# Side-chain changes in a nanobody against a PemK-like toxin

A methionine on one of the target's helices lies between two aromatic rings of the starting nanobody, with prolines close by and charged residues elsewhere in the site. The target is a PemK-like, MazF-like toxin of a type II toxin-antitoxin system from *Sinimarinibacterium*. All structures and binding effects here are computed rather than measured, and may be mistaken.

Target sequence: MSAAPAPFPKPAAADVVLCRFPTDLVRPAPGIKDRPAIILKVLDPAPGDASQAFRVVVCYGTSNRARLYPHEFEITRHDHPDEYARAGLSSDTKFSLRQLVTLPYTDEWFALPRHPLFGQTPKLGELHPQSMPRLTTAYRHSGR

Starting nanobody: EVQLVESGGGLVQAGGSLRLSCVASGIDEEESNWAWYRQPPGNERDWVATISNTNTQGADSVKGRFTVSRDNAKNTLYLQMNSLEPEDTATYYCWDLNEIIWGQGTLVTVSS

The predicted pose of the binder on its target:
Amino acid sequence: MSAAPAPFPKPAAADVVLCRFPTDLVRPAPGIKDRPAIILKVLDPAPGDASQAFRVVVCYGTSNRARLYPHEFEITRHDHPDEYARAGLSSDTKFSLRQLVTLPYTDEWFALPRHPLFGQTPKLGELHPQSMPRLTTAYRHSGR
Amino acid sequence: EVQLVESGGGLVQAGGSLRLSCVASGIDEEESNWAWYRQPPGNERDWVATISNTNTQGADSVKGRFTVSRDNAKNTLYLQMNSLEPEDTATYYCWDLNEIIWGQGTLVTVSS
Repeated sequence: MSAAPAPFPKPAAADVVLCRFPTDLVRPAPGIKDRPAIILKVLDPAPGDASQAFRVVVCYGTSNRARLYPHEFEITRHDHPDEYARAGLSSDTKFSLRQLVTLPYTDEWFALPRHPLFGQTPKLGELHPQSMPRLTTAYRHSGR
Repeated sequence: EVQLVESGGGLVQAGGSLRLSCVASGIDEEESNWAWYRQPPGNERDWVATISNTNTQGADSVKGRFTVSRDNAKNTLYLQMNSLEPEDTATYYCWDLNEIIWGQGTLVTVSS
């Protein structure tokens, strides 16, 4: 039998984390590419879940910025230097508020950053509060 | 449904003080991050201050002058604004991270 996924400590909403974000949200499986993702909400462990992992509602980030849709917002080094640094981003990133997924906060779905300064959790950083107006606008355009 | 209703805005002379209130209706979680933002005339909405449980942060532009606090029994977020300057003139908005929602805003005008 394979080992059960190991849970990470409880995160906070607005944390930016390294996520194996699924490409198929109907039958989700961990993605092969690690992506920055924003935790929008933290939920208690599912009843009966032996791992006792917290669950997180996340939206994904991508460096593919060929187009910016109304349900998306960007954090870039040039236009948003403090937001970029605080989020722990390594490239200019857009986030989509349309593709939300709830995932167990475990090593199955979340990766450790490779750089030793990030510690032993998936956390890259946190959203700067100045990112929230653009996030809120994107969220309202997502069909929520 | 959660709604946020700001109050306490008005006209005040430079150097004066005001206290803004934001009452949340519906159900509010103690672990929710509440925040104040402001929108000066003709400008984008800027962050002012955030409270999460008992921890607070404020923007550099208001540090030392504005204090955010909460009264969980009344589901109310406060912004105490001291040493007001004309550049503090803006519509002030309450914001809640849990619901990702704005209030309607309350206008603060600081005259010289």

Numbering is sequential along each chain, without an antibody scheme. The methionine is target M132, and the rings are binder Y37 and W95. Every change is made in the binder, and each candidate is compared with its parent sequence, the best design up to that point.

## 1. I101Y

Binder I101, in CDR3, only grazes target R140. Applied to the starting design, I101Y yields a much looser predicted binder. The candidate has no reliable pose, and the marginal original contact does not explain the loss.

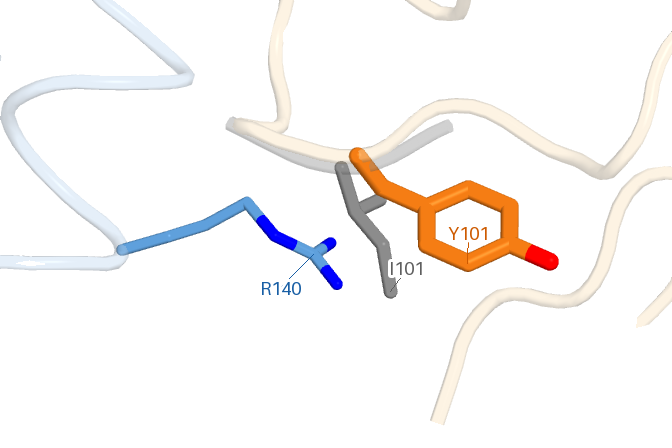
I101Y near target R140, with the old side chain gray, the new one orange and target residues blue. Throughout, dashed lines are the polar contacts of just the one model drawn; a bond that most other predictions lack is treated as absent in the text.

## 2. S52F

Binder S52, in CDR2, has no stable contact with the target. S52F is predicted to lower affinity sharply. The complex cannot be modelled with confidence, leaving the cause unclear, and the starting design remains the parent.

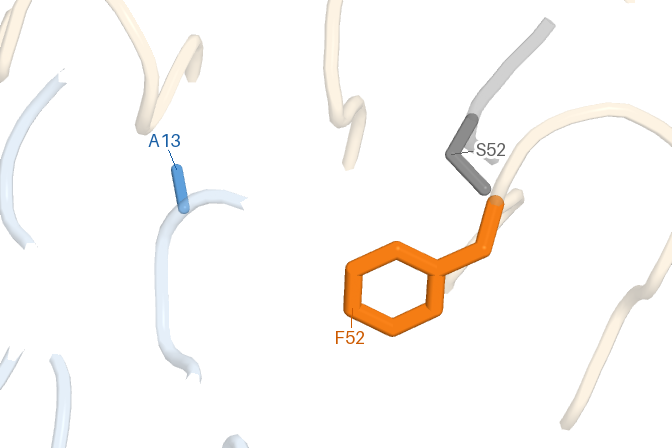
S52F beside target A13.

## 3. S32H and N33R

In CDR1, S32 makes no lasting contact and N33 brushes target A13. The S32H, N33R candidate is predicted to engage the target more strongly, and becomes the parent sequence. H32 still lacks a steady partner, while R33 skims target A12, A13 and A14. Arginine's longer reach may help, but neither change is tested alone.

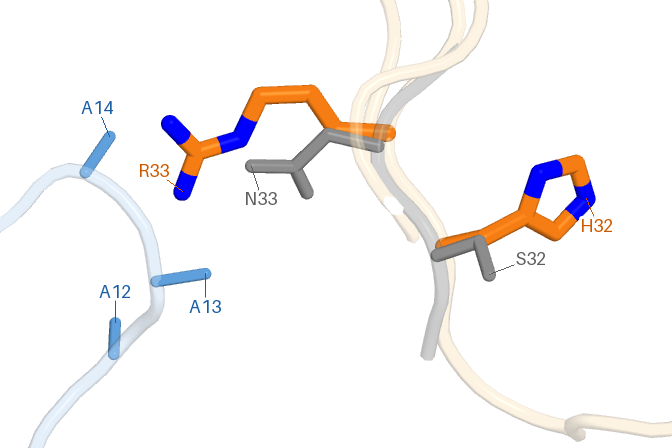
N33R and S32H with target A12, A13 and A14.

## 4. E29Q and W95N

Binder E29 in CDR1 has no steady partner, whereas W95 in CDR3 packs against target M132 and hydrogen-bonds to T136. With E29Q and W95N, the result is a far looser predicted binder than the parent. Q29 remains unengaged, N95 scarcely reaches M132, and binder L97 leaves target A13. New contacts, including a salt bridge from binder R33 to target E126, do not compensate. Losing the large indole ring is the likelier cause.

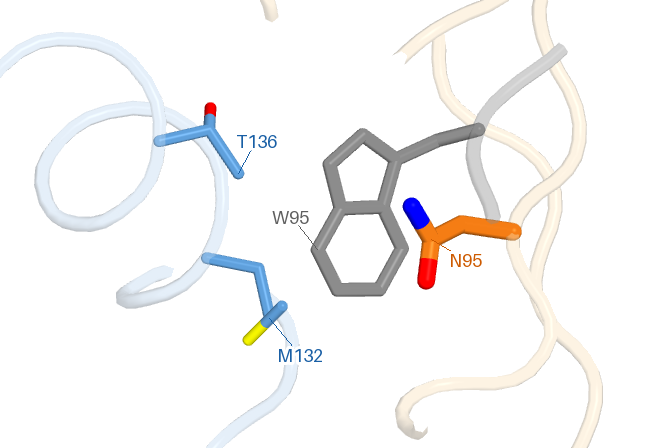
W95N with target M132 and T136.

## 5. T50H and E99Q

T50 in CDR2 grazes target P129, and E99 in CDR3 grazes Y139. With T50H and E99Q in place, predicted binding falls steeply. Both new residues keep the same faint contacts, which leave the result unexplained.

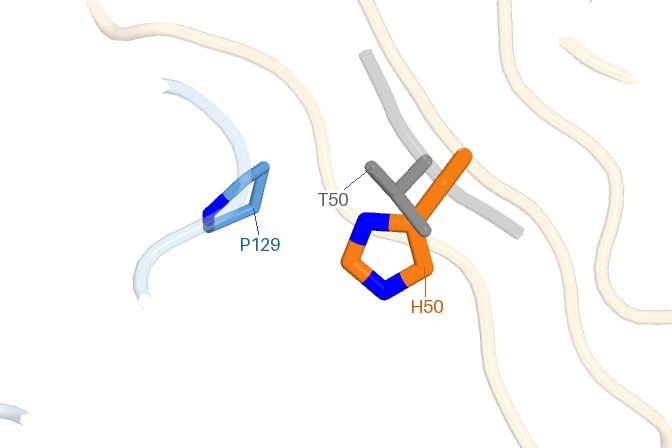
T50H beside target P129.

## 6. L97Y and I100L

In CDR3, L97 rests on target A13, and I100 on L135, T136 and Y139. If L97Y and I100L are introduced, binding is expected to weaken greatly. Y97 now lies against M132 and L100 against L40, while binder W95 loses its hydrogen bond to T136 and W102 gains one. Both new residues are largely hydrophobic, so the fault probably lies in shape.

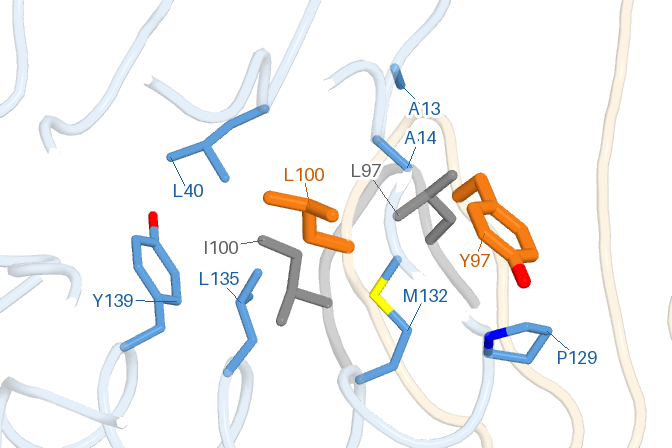
I100L and L97Y among target A13, A14, L40, P129, M132, L135 and Y139.

## 7. Q57N and I100K

Q57 in CDR2 hydrogen-bonds to target R86, and I100 covers L135, T136 and Y139. Together, Q57N and I100K yield a much looser predicted binder, without a dependable pose. Asparagine may fall short of R86, and lysine brings charge to a largely nonpolar patch; either could be responsible.

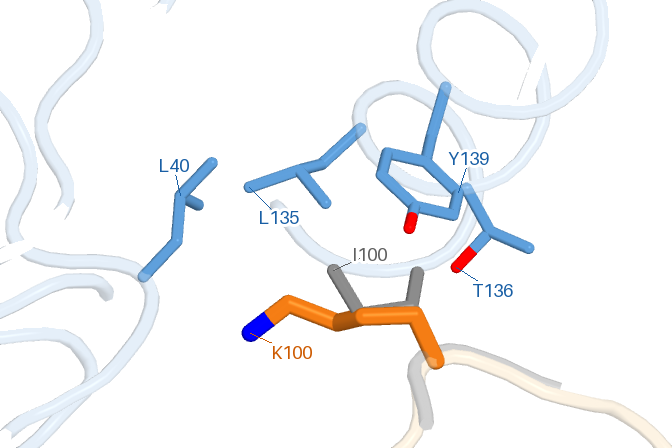
I100K, laid onto the earlier design's pose, with target L40, L135, T136 and Y139.

## 8. R33I and E99I

Binder R33 skims target A12 to A14, and E99 lightly touches Y139. The R33I, E99I variant is predicted to be strongly affinity-lowering. I33 packs against A13, I99 loses touch with the target, and binder E29 gains a salt bridge to target K41. These gains do not account for the decline, though replacing two probably exposed charges with hydrocarbon might.

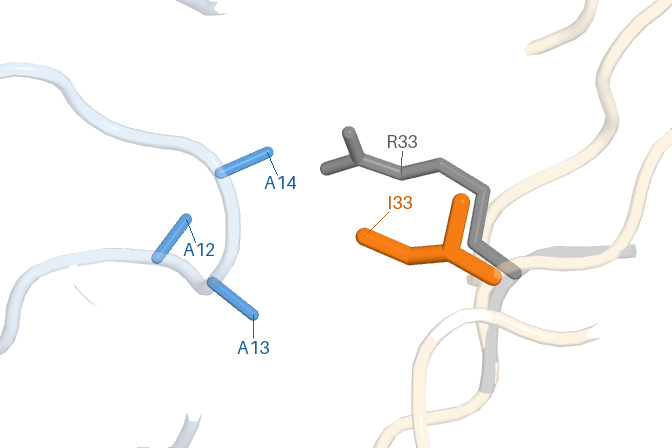
R33I with target A12, A13 and A14.

## 9. Q57E

Binder Q57 forms a hydrogen bond with target R86. The Q57E candidate is predicted to engage the target more strongly than its parent, and is carried forward. The contact becomes a salt bridge. Glutamate keeps glutamine's reach while complementing the arginine's charge, which probably explains the gain.

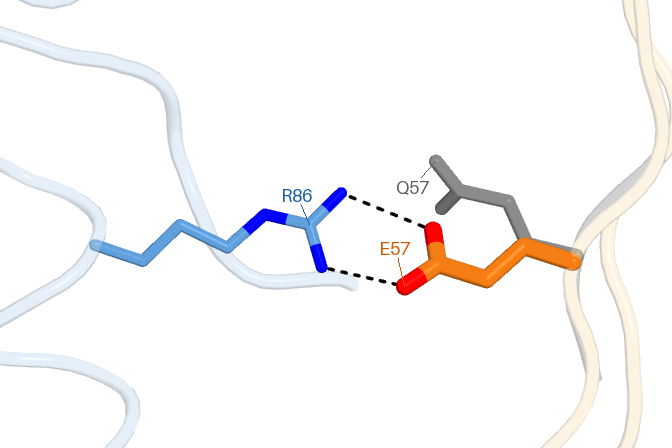
Q57E facing target R86.

## 10. E31T and I100P

In this parent, E31 of CDR1 only grazes target K10, while I100 adds a backbone hydrogen bond with R140 to its usual packing. E31T with I100P gives a looser predicted binder. T31 has no steady contact, and P100 keeps the packing but loses the hydrogen bond. Proline's lack of a backbone NH may matter, as may the charge removed near K10.

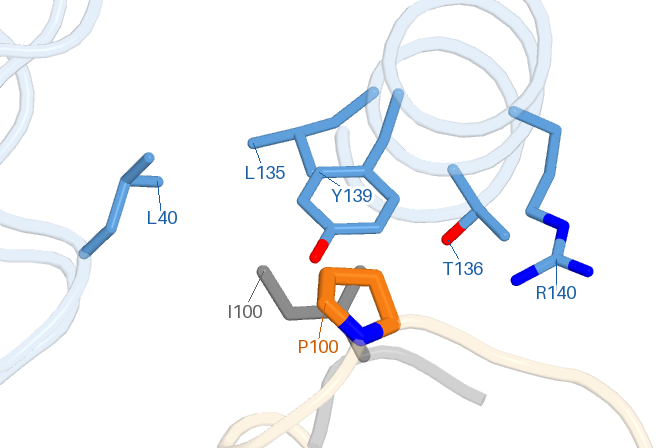
I100P with target L40, L135, T136, Y139 and R140.

## 11. E31D and I100D

The same two residues are changed, E31 near target K10 and I100 against L135, T136, Y139 and R140. With E31D and I100D in place, predicted binding falls sharply, and no trustworthy pose emerges. Position 31 keeps its charge, so suspicion rests mainly on D100, a carboxylate that is costly to bury against nonpolar groups.

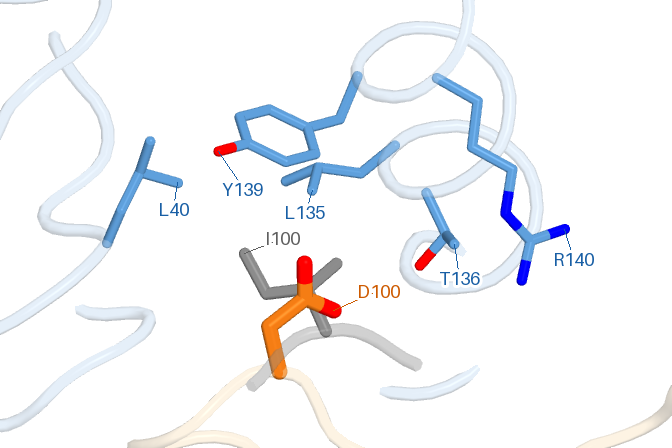
I100D with target L40, L135, T136, Y139 and R140.

## 12. W95L

Binder W95 contacts target M132 and hydrogen-bonds to T136. If W95L is introduced, binding is expected to weaken. L95 still packs against M132 but cannot make the hydrogen bond, and binder W102 forms one with T136 instead. Nearby, binder Y37 leaves M132, L97 shifts from A13 to M132, and I100 leaves Y139. The tryptophan therefore appears to hold its neighbors in position.

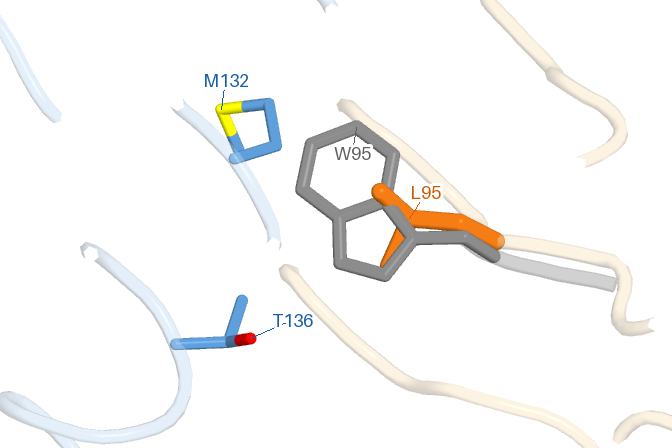
W95L with target M132 and T136.

## 13. S52F and L97M

Binder S52 has no stable partner, and L97 packs only against target A13. S52F and L97M together yield a tighter predicted binder, which becomes the parent sequence. F52 rests on target A12, and M97 reaches A13, A14, L40 and M132. Flexible, unbranched methionine plausibly fits this nonpolar hollow better than leucine. S52F fares badly alone in the starting design, so its effect seems to depend on context, and the credit here cannot be divided.

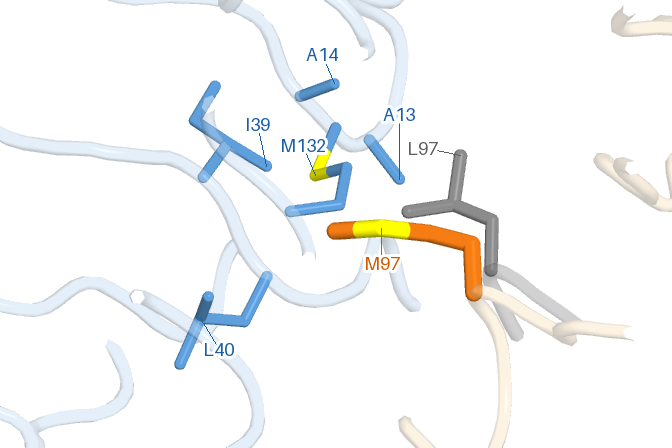
L97M among target A13, A14, I39, L40 and M132.

## 14. W95F

W95 retains its packing with target M132 and its hydrogen bond to T136 in the new parent. W95F is predicted to lower affinity. F95 packs against both residues but has no donor group. Binder M97 loses A13 and L40, and I100 loses L135, despite new polar contacts from R33 and W102. An aromatic ring alone is apparently not enough.

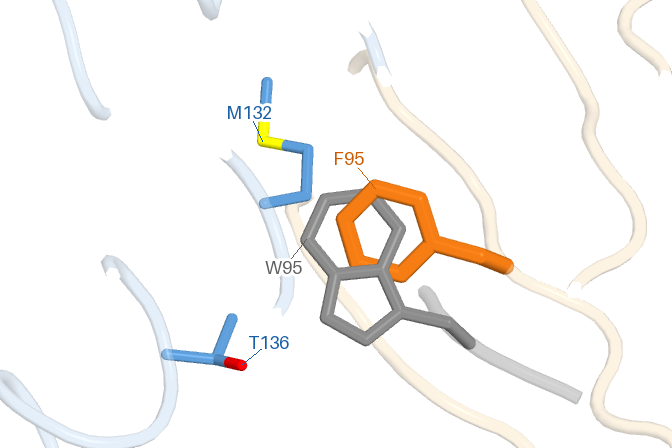
W95F with target M132 and T136.

## 15. E31K and I100N

Binder E31 now forms a salt bridge with target K10, and I100 covers L135, T136 and Y139. The E31K, I100N candidate is predicted to engage the target far less strongly, and has no reliable pose. Repulsion from K10 and a polar amide on the nonpolar patch are both plausible causes.

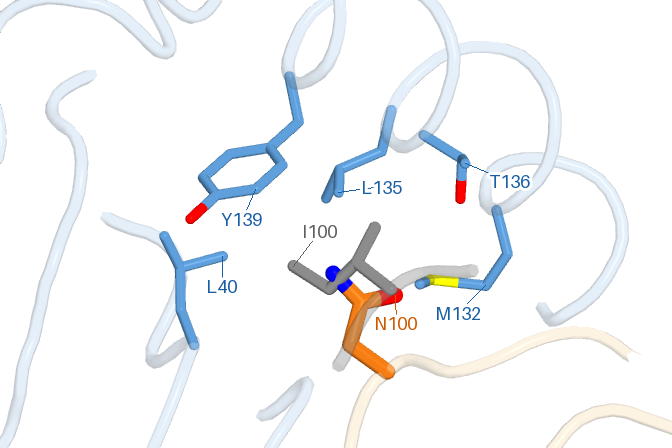
I100N with target L40, M132, L135, T136 and Y139.

## 16. W95I

Here the change is W95I, again replacing the indole against target M132 and T136. The result is a far looser predicted binder. I95 hardly reaches either residue, binder Y37 loses M132, and M97 loses A13 and L40. A short, beta-branched side chain probably fills this space even less well than leucine or phenylalanine.

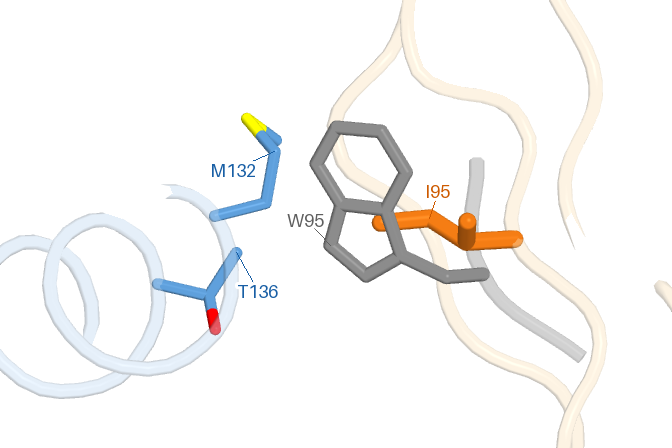
W95I with target M132 and T136.

## 17. E29I and N98E

Neither E29 in CDR1 nor N98 in CDR3 has a steady target contact. With E29I and N98E in place, predicted binding falls greatly. I29 stays unengaged, E98 packs against target A13, and binder R33 against A14. An unpaired charge beside alanine could be unfavorable, but the contacts give no clear explanation.

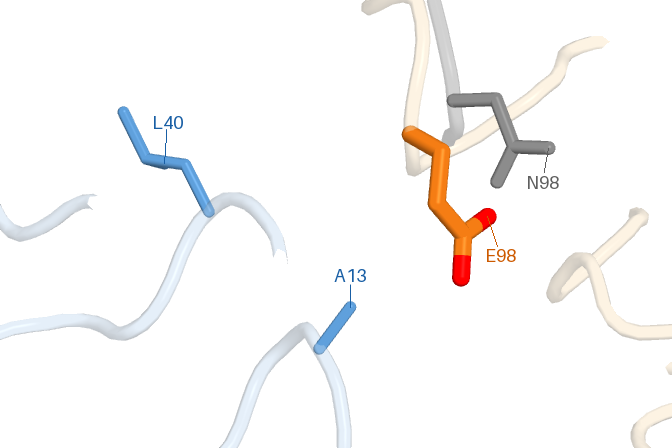
N98E with target A13 and L40.

## 18. E31D and I100M

Binder E31 pairs with target K10, and I100 lies on L135, T136 and Y139. If E31D and I100M are introduced, binding is expected to stay about the same, and the parent is retained. D31 preserves the salt bridge. M100 packs against L40, L135 and Y139 and makes a backbone hydrogen bond to R140, while binder M97 loses L40 and R45 loses P133. Gains and losses seem to cancel, and the tolerance of D31 further implicates D100 in candidate 11.

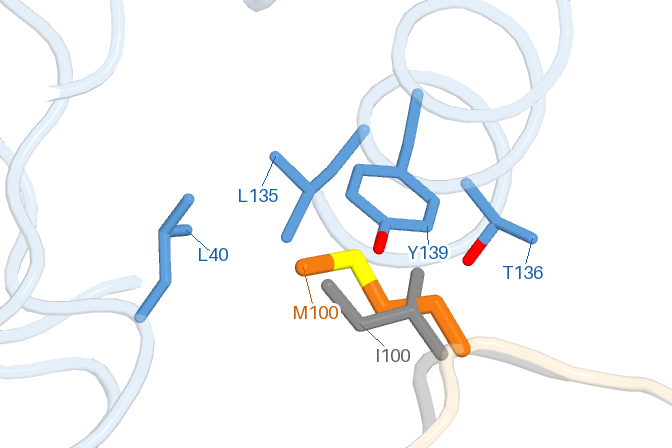
I100M with target L40, L135, T136 and Y139.

## What the target asks of a binder

The best design is candidate 13, carrying S32H, N33R, S52F, Q57E and L97M. It has a confidently modelled interface and is predicted to bind far better than the starting nanobody.

Final sequence: EVQLVESGGGLVQAGGSLRLSCVASGIDEEEHRWAWYRQPPGNERDWVATIFNTNTEGADSVKGRFTVSRDNAKNTLYLQMNSLEPEDTATYYCWDMNEIIWGQGTLVTVSS

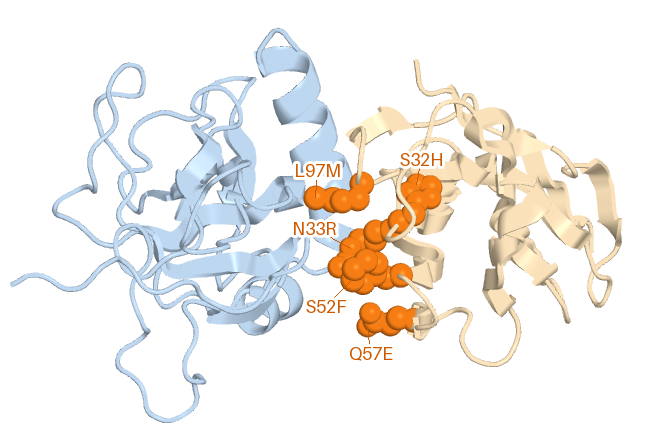
The final complex, with the target pale blue, the binder pale orange and side chains that differ from the start as orange spheres.

The predictions favor a nonpolar core around target M132. Tryptophan at binder position 95 outperforms every replacement tried, probably by combining bulk with a hydrogen bond to T136. Methionine suits position 97, against A13, A14, L40 and M132. Position 100 favors isoleucine against L135, T136 and Y139, with methionine tolerated alongside D31. Binder framework residues Y37, R45, W47 and W102 cover the target from H128 to T136, although their replacement is untested.

At the rim, the predictions favor glutamate at binder position 57, opposite R86, and an acidic residue at 31, opposite K10. Binder F52 rests on A12, and R33 hydrogen-bonds to the backbone of A13 in the final model, though each enters as part of a pair. The models argue against smaller residues at 95, tyrosine at 101, and charged or polar residues at 100, the last tested only alongside other changes. They also caution against treating lightly engaged loop positions as free to vary.